# Designing a nanobody against uracil-DNA glycosylase

How can a binder grip a surface where nonpolar side chains lie among charged ones? Covering nonpolar groups is usually favorable, but taking water away from a charge is costly unless a polar partner replaces it. This largely helical site on uracil-DNA glycosylase from Brevibacillus brevis presents both kinds of chemistry.

Target sequence: MTTILQNDWAPVLADEFEKPYYVKLRQTLKEEYQTQTIYPDMFHIFTALHLTEYQNAKVVILGQDPYHGPGQAHGLSFSVKPGIKPPPSLVNIYKELKSDVGFEIPQHGYLNHWAKQGVMMLNTVLTVRRGTPNSHKDIGWETFTDRIIHLLNDRETPLVFILWGKHAQEKAAFIDRNKHFVIASPHPSPFSANRGFFGSRPFSRTNEFLRSRGLQEIDWQLPMQVEEE

Starting nanobody: EVQLLESGGGEVQPGGSLRLSCAASGFTVSDVSMHWYRQAPGKQREWVSTITRLLKIFYAESVKGRFTISRDNAKNTLYLQMSSLRAEDTAVYYCARLDPDRPAGFVWGQGTLVTVKP

Folding the sequences together gives this model.
């Protein structure tokens, strides 16, 4: 058990940790961390939950699994540690941010500032072996992250779900579209971004929705200098 | 019918101690996770601590090391032992469990007031 939840995710997830699938997942992870190089480090597996409290979440962005290169992943989807060059999908996210809201592009890809404002950047699979994408698919993470998304769907306060690509859209297909605002587009990867991600304006559209509901908007601008927290 | 009744609140000086109790009826406390929340005047209700069926325990960072959650299965009662109390611990304290009929909803007790004098 590497998880010490110290915020309001704890009461809503406490029972999940005792379900048989999660007990098996924890045992698998214990073995994997002992015998393999696993990303992110075990203290960062739940960074998204630590930085974005359950009742403070306003926006959900889903990723697939963590970056598998050394020094990259720290527990937020699309985000990389300070000092790491933004990966290609994040470069495209920055381009859309610039055109959409006048974003000034920083030289880093560290997205903690968004998470602290209520942007839940959650991968559907929370760990990966170095160099082997999807290596922890189907070991139980999808069941756990399904529960998280269901809990967000059940929030009384509406959320914005930004769903890039088929995987994210299928993962969140059950979302109550009468309560929540769903922004769906192709994925920002270089392979798909020109097929409708560019011009989708998810950042300004998010803020239009939040404002219409009397909620504080997201300041999408990142600090130009960052240090790992 | 599921009911939760908190007691044990009162006034205390800084550094003091109190033990809160939550008598449960309509269910067995050892069958579910049980929680303490608190609500200071003018503030949103905030989570304090959780104890699971299997006796795993979670604390909010602000109370860790000062509060101890426990339960007595024979009495069907949840406890919160509070020590080293501070003015910011002043709040109405509630026990809670997840509502079986509402995803992510809770069944609440009436609450018990704890006042830490400045």

All structures and outcomes here are computed predictions, and none comes from an assay. Each step is compared with the template, the best design so far. Residues belong to the binder unless marked as the target's, and numbering runs sequentially along each chain, without an antibody scheme.

## Step 1. Lys56Glu

Lys56 in CDR2 only grazes target Glu18. What does reversing its charge do?

Result: The design ranks about level, and the template stays. Glu56 forms a salt bridge with target Arg26 but sits near target Glu18, so attraction and repulsion may cancel.

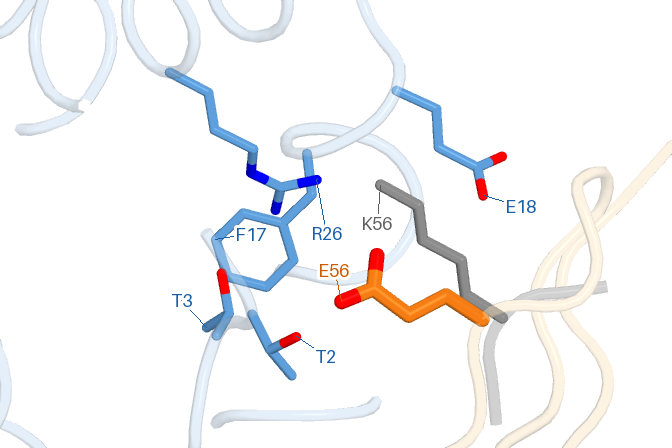
Lys56Glu near target Phe17, Glu18 and Arg26, with the old side chain gray, the new one orange and target residues blue. Only one of the repeated predictions is pictured each time, with dashes for its possible hydrogen bonds; some don't hold up in repeat predictions, and the text doesn't count them.

## Step 2. Lys56Met and Asp99Glu

What if that lysine becomes methionine, while Asp99, a CDR3 residue without lasting target contact, becomes glutamate?

Result: The pair ranks higher and becomes the template. Met56 lies against target Phe17 and Glu18, while binder Thr52 and Phe58 gain contact with target Ala14. Glu99 finds no steady partner, so improved nonpolar packing is the likelier explanation, though neither replacement is tested alone.

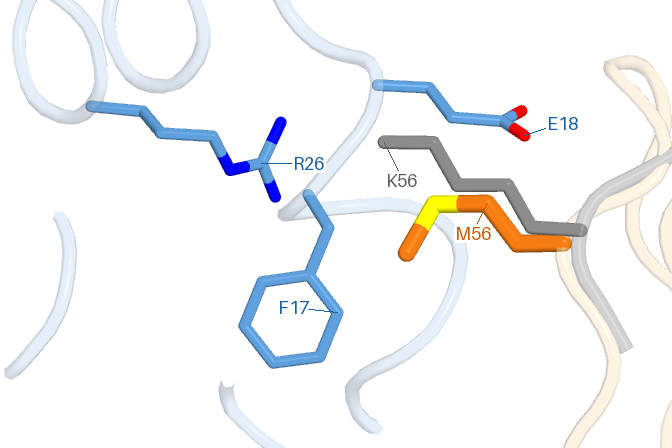
Lys56Met with target Phe17, Glu18 and Arg26.

## Step 3. Arg53His and Leu54Glu

In CDR2, Arg53 brushes target Glu18, while Leu54 rests against it and hydrogen-bonds to it through the backbone. How do histidine and glutamate compare?

Result: They rank far lower and are dropped. His53 hydrogen-bonds to target Glu18, and contacts appear elsewhere, but Glu54 loses the backbone bond. That loss, and placing one acid against another, may outweigh the gains.

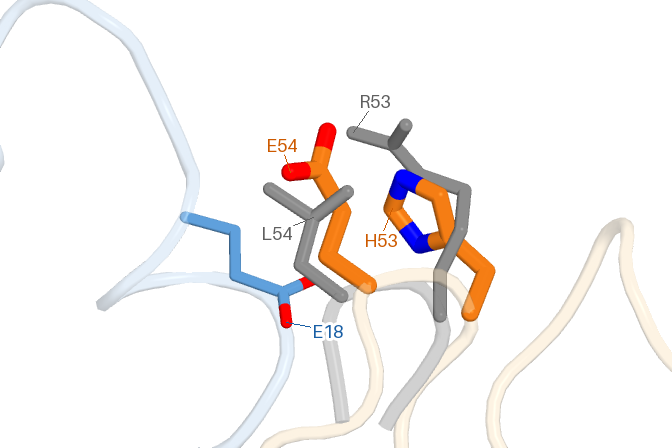
Arg53His and Leu54Glu with target Glu18.

## Step 4. Asp31Ser

Asp31 in CDR1 makes no persistent contact with the target. Does a neutral serine change anything?

Result: The replacement is predicted to be harmless but is not kept. Ser31 is equally unengaged, which probably explains the tie, although Met56 slips off target Glu18.

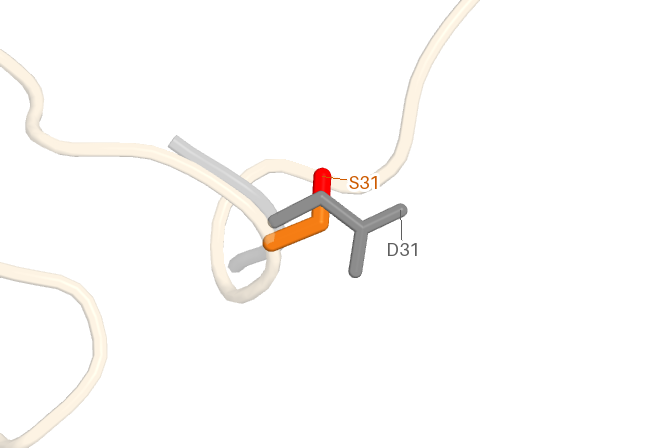
Asp31Ser, with no target residue close enough to draw.

## Step 5. Met56Asn and Phe58Leu

Met56 touches target Phe17 and Glu18, and its CDR2 neighbor Phe58 covers target Leu5, Ala10, Ala14 and Phe17. What happens with asparagine and leucine?

Result: The pair is predicted to be very harmful and is discarded. Asn56 hydrogen-bonds to target Glu18, Leu58 reaches only target Ile4 and Ala10, and backbone bonds to target Gln6 and Glu18 vanish. Poorer nonpolar coverage is a plausible cause, and either replacement could contribute.

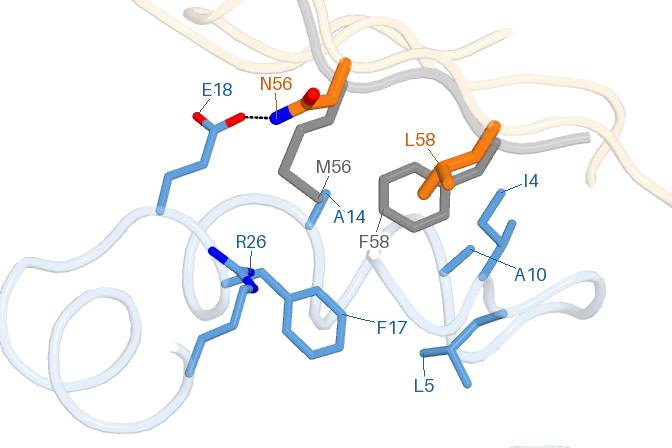
Met56Asn and Phe58Leu with target Ile4, Leu5, Ala10, Ala14, Phe17 and Glu18.

## Step 6. Met56Phe and Pro103Thr

Met56 meets target Phe17 and Glu18, while Pro103 in CDR3 leans on target Asp154. How do phenylalanine and threonine fare?

Result: This design falls far below the template. Phe56 contacts target Met1 instead, Thr103 has no stable partner, and Thr52 and Phe58 leave target Ala14. Although Arg53 gains a salt bridge to target Glu18, packing appears disturbed in both loops.

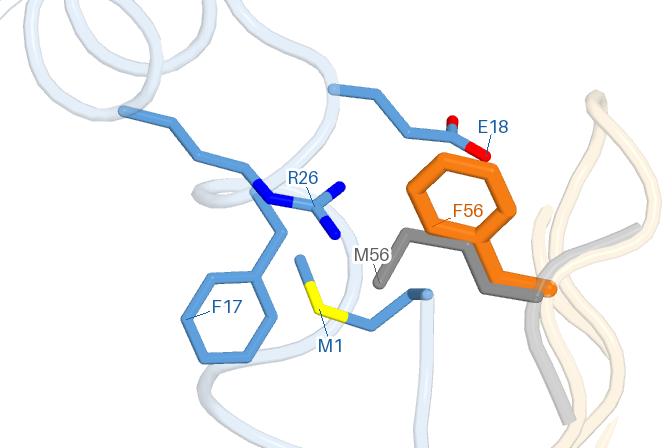
Met56Phe with target Met1, Phe17, Glu18 and Arg26.

## Step 7. Ser33Arg and Met56Tyr

Ser33 in CDR1 hydrogen-bonds to target Asp15, and Met56 adjoins target Phe17 and Glu18. What follows from enlarging both?

Result: The variant ranks far lower and is set aside. Its placement on the target is too uncertain to read contacts from. Crowding by either side chain is only a guess.

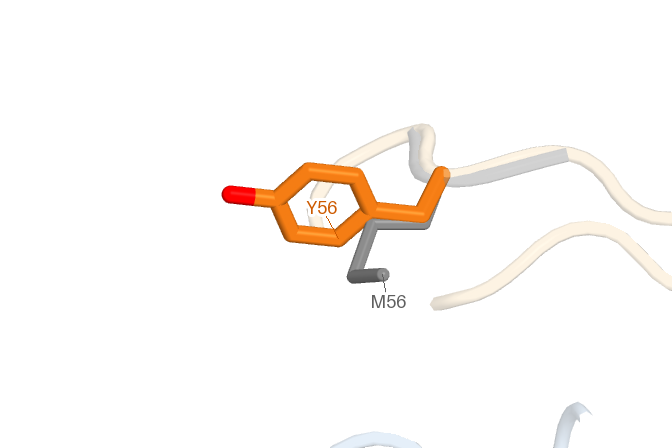
Met56Tyr, with the old binder laid onto the new pose and no target residue close enough to draw.

## Step 8. Phe58Trp

Phe58 spans target Leu5, Ala10, Ala14 and Phe17. What does a larger aromatic group do here?

Result: This replacement alone is predicted to be very harmful, so phenylalanine stays. Trp58 misses target Phe17, Met56 loses target Phe17 and Glu18, and Thr52 leaves target Ala14. The extra bulk seems to unsettle its neighbors, and new polar bonds to target Asp15 and Glu18 do not compensate.

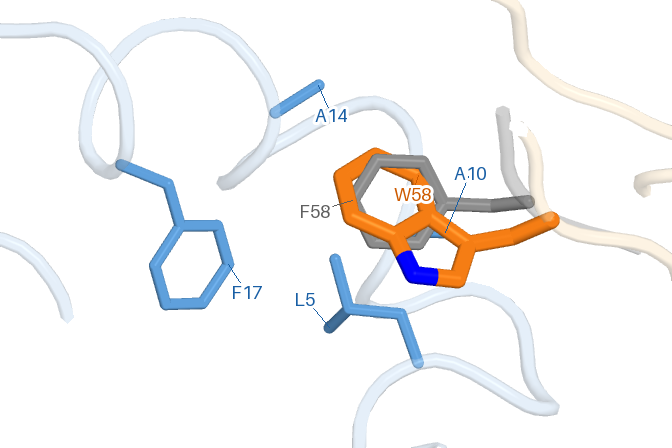
Phe58Trp with target Leu5, Ala10, Ala14 and Phe17.

## Step 9. Asp101Gly

Asp101 in CDR3 has no regular partner on the target. Does removing its side chain matter?

Result: The change is predicted to be helpful and enters the template. Gly101 has no partner either, so contacts do not explain the gain. Glycine might ease a loop turn, or losing a negative charge might suit this acid-rich site.

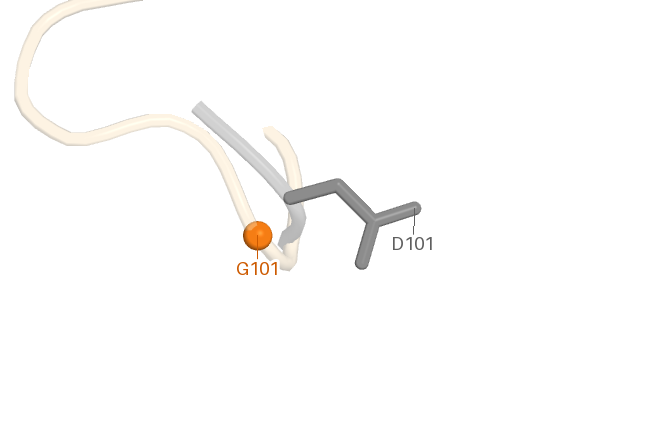
Asp101Gly, with no target residue within drawing range.

## Step 10. Leu98Gln and Ala104Ser

In CDR3, Leu98 skims target Pro11 and Asp15, and Ala104 sits against target Tyr54. What comes of making both polar?

Result: The design ranks slightly higher and is the new template. Gln98 lightly touches target Asp15 and Arg147. Ser104 retains target Tyr54 and adds side-chain and backbone hydrogen bonds to target Asp154. These may explain the gain, though the replacements are not separated.

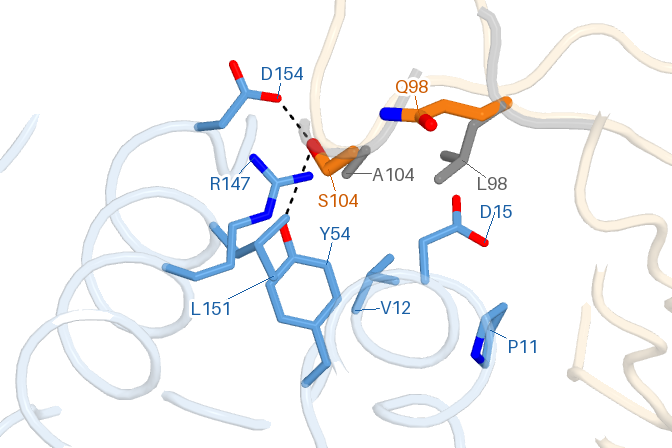
Leu98Gln and Ala104Ser with target Pro11, Asp15, Tyr54, Arg147 and Asp154.

## Step 11. Leu54Asn and Met56Val

Leu54 and Met56 both contact target Glu18, and Met56 also reaches target Phe17. How do an amide and a short, branched side chain perform?

Result: They rank lower and are not retained. Asn54 trades the backbone bond to target Glu18 for a side-chain bond, Val56 scarcely reaches that residue, and Thr52 loses target Ala14. Valine may be too short, although asparagine could share the blame.

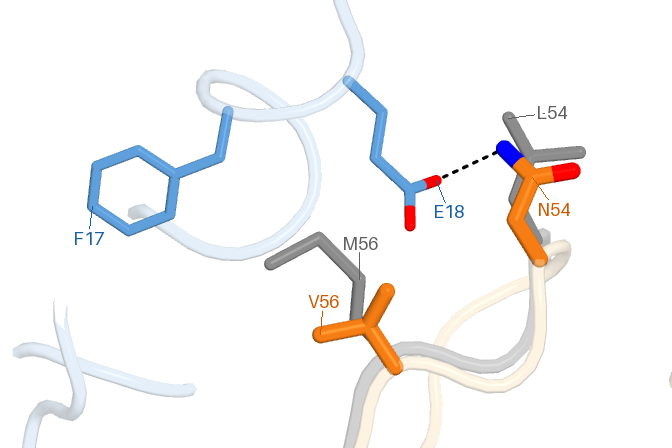
Leu54Asn and Met56Val with target Phe17 and Glu18.

## Step 12. Leu54His and Ser104His

Leu54 engages target Glu18, while Ser104 engages target Tyr54 and Asp154. What does histidine bring to each position?

Result: The combination is predicted to be harmful and is dropped. His54 adds a hydrogen bond to target Glu18, but His104 loses target Tyr54 and the backbone bond to target Asp154. Binder Trp47, Phe58 and Phe106 also shed contacts, suggesting a poorer overall fit.

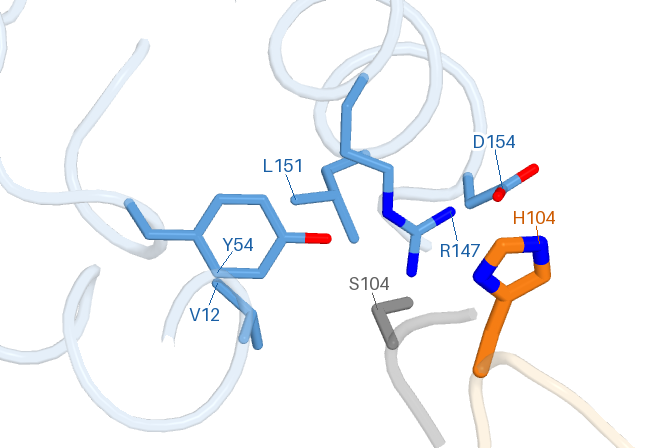
Ser104His with target Val12, Tyr54, Arg147, Leu151 and Asp154.

## Step 13. Leu54Tyr and Pro103Asp

Leu54 lies along target Glu18, and Pro103 now only brushes target Arg147, Leu151 and Asp154. Where do tyrosine and aspartate leave the design?

Result: It ranks lower, leaving the template unchanged. Binder Tyr54 preserves leucine's contacts. Asp103 forms a salt bridge with target Arg147 and a hydrogen bond with target His150, but approaches target Asp154. That repulsion, perhaps with lost packing at Trp47 and Phe106, may outweigh the new bonds.

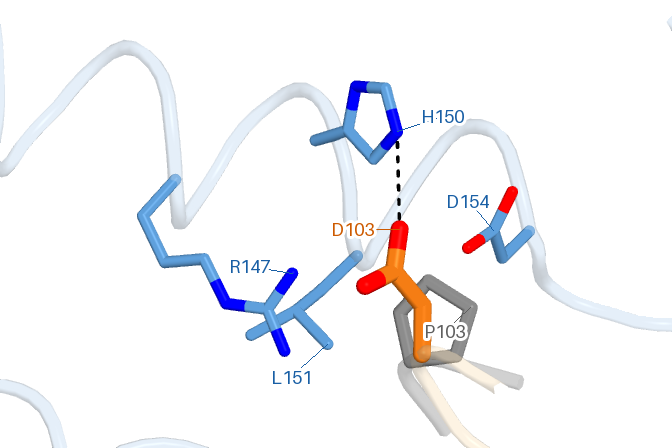
Pro103Asp with target Arg147, His150, Leu151 and Asp154.

## Step 14. Met56Asp

Met56 rests on target Phe17 and Glu18. What is the effect of aspartate alone?

Result: The replacement is predicted to be harmful, and methionine remains. Asp56 gives up that packing and puts a negative charge beside target Glu18, while Thr52 and Phe58 lose target Ala14. Unlike the longer Glu56 in step 1, it makes no salt bridge with target Arg26 that might offset the repulsion.

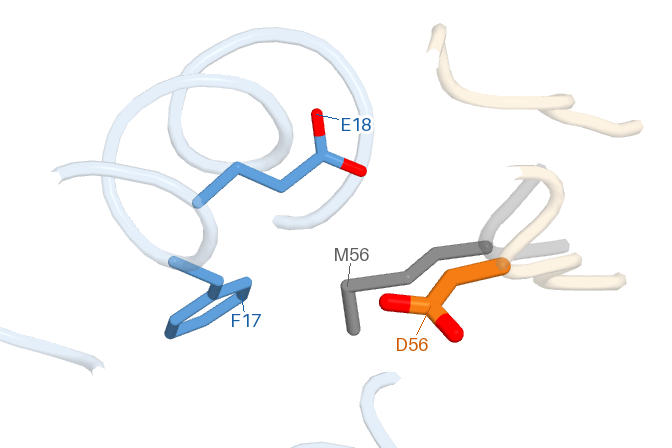
Met56Asp with target Phe17 and Glu18.

## Step 15. Pro103His and Phe106Ile

Pro103 grazes target Arg147, Leu151 and Asp154, and Phe106, also in CDR3, covers target Pro11 and Val12. How do histidine and isoleucine rank?

Result: Slightly lower, so neither is kept. His103 settles against the residues proline grazed and hydrogen-bonds to target Arg147 and Asp154, while Ile106 makes no lasting contact. Trp47, Met56 and Phe58 also lose some packing, and together these losses may just exceed the gains.

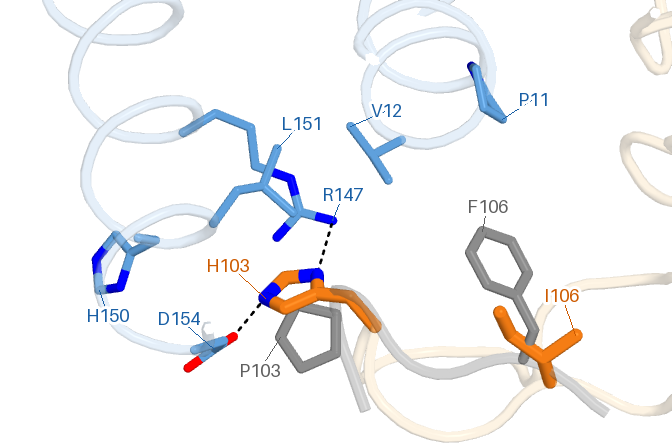
Pro103His and Phe106Ile with target Pro11, Val12, Arg147, Leu151 and Asp154.

## Step 16. Arg53Lys and Pro103Asn

Arg53 is in marginal contact with target Glu18, as Pro103 is with target Arg147, Leu151 and Asp154. What do lysine and asparagine change?

Result: The ranking hardly moves, and the template stands. Lys53 behaves much like arginine. Asn103 gains a backbone hydrogen bond to target Arg147, possibly balancing contacts lost elsewhere with target Leu5 and Val12.

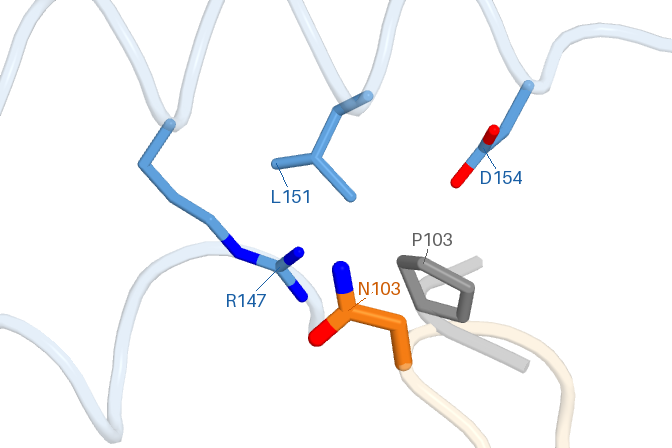
Pro103Asn with target Arg147, Leu151 and Asp154.

## Step 17. Met56Leu and Gly105Ala

Met56 contacts target Phe17 and Glu18, while Gly105 in CDR3 has no steady partner. What happens with leucine and alanine?

Result: The pair is predicted to be harmless but is not adopted. Leu56 keeps only target Glu18, and Phe58 and Phe106 lose contacts. In possible compensation, Gln98 hydrogen-bonds to the backbone of target Pro11, and Pro103 settles onto target Arg147 and Leu151.

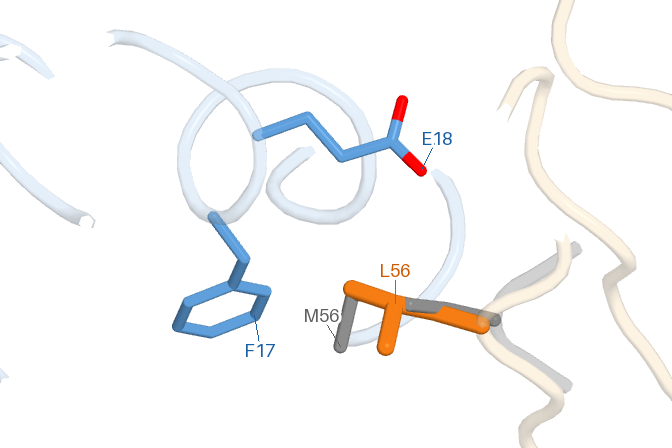
Met56Leu with target Phe17 and Glu18.

## Which design ranks highest?

The template from step 10 is the best overall, carrying Lys56Met, Leu98Gln, Asp99Glu, Asp101Gly and Ala104Ser. It ranks far higher than the start, and its interface is predicted with confidence.

Final nanobody: EVQLLESGGGEVQPGGSLRLSCAASGFTVSDVSMHWYRQAPGKQREWVSTITRLLMIFYAESVKGRFTISRDNAKNTLYLQMSSLRAEDTAVYYCARQEPGRPSGFVWGQGTLVTVKP

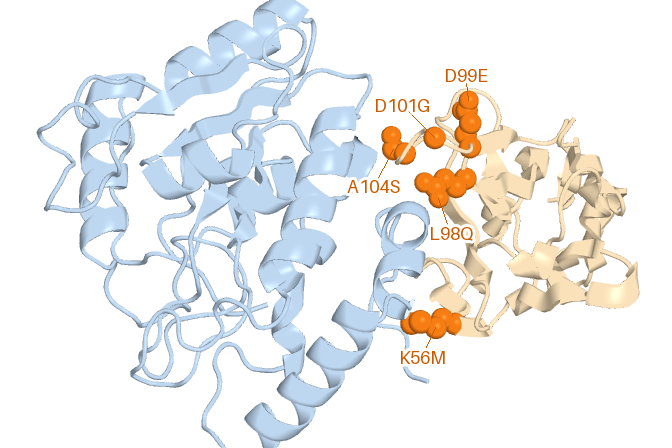
The final complex, with the target pale blue, the binder pale orange and side chains that differ from the start as orange spheres.

## What does this target want from a binder?

The predictions favor closely fitted nonpolar contacts edged with hydrogen bonds. Binder His35, Tyr37, Trp47 and Phe106 surround target Pro11, with Trp47 extending over target Gln6, Asn7, Asp8 and Ala10. Phe58 covers target Leu5, Ala10, Ala14 and Phe17, where phenylalanine is strongly preferred to tryptophan. Position 56 appears to suit a medium-sized nonpolar side chain such as methionine or leucine. Aspartate ranks lower there, as do paired replacements containing asparagine, valine or an aromatic residue.

Around this core, the modelled hydrogen bonds join Ser33 to target Asp15, Thr52 and the Leu54 backbone to target Glu18, and the Glu61 backbone to target Gln6. Small, polar Ser104 bonds to target Asp154 while touching target Tyr54. Leucine is the safest choice at binder position 54, although every alternative comes with a second replacement. Glycine is favored over aspartate at 101, even without direct contact.

The predictions argue against extra bulk in the CDR2 patch and against placing acids beside target Glu18 or Asp154. They generally favor preserving the existing packing over trading it for more polar bonds.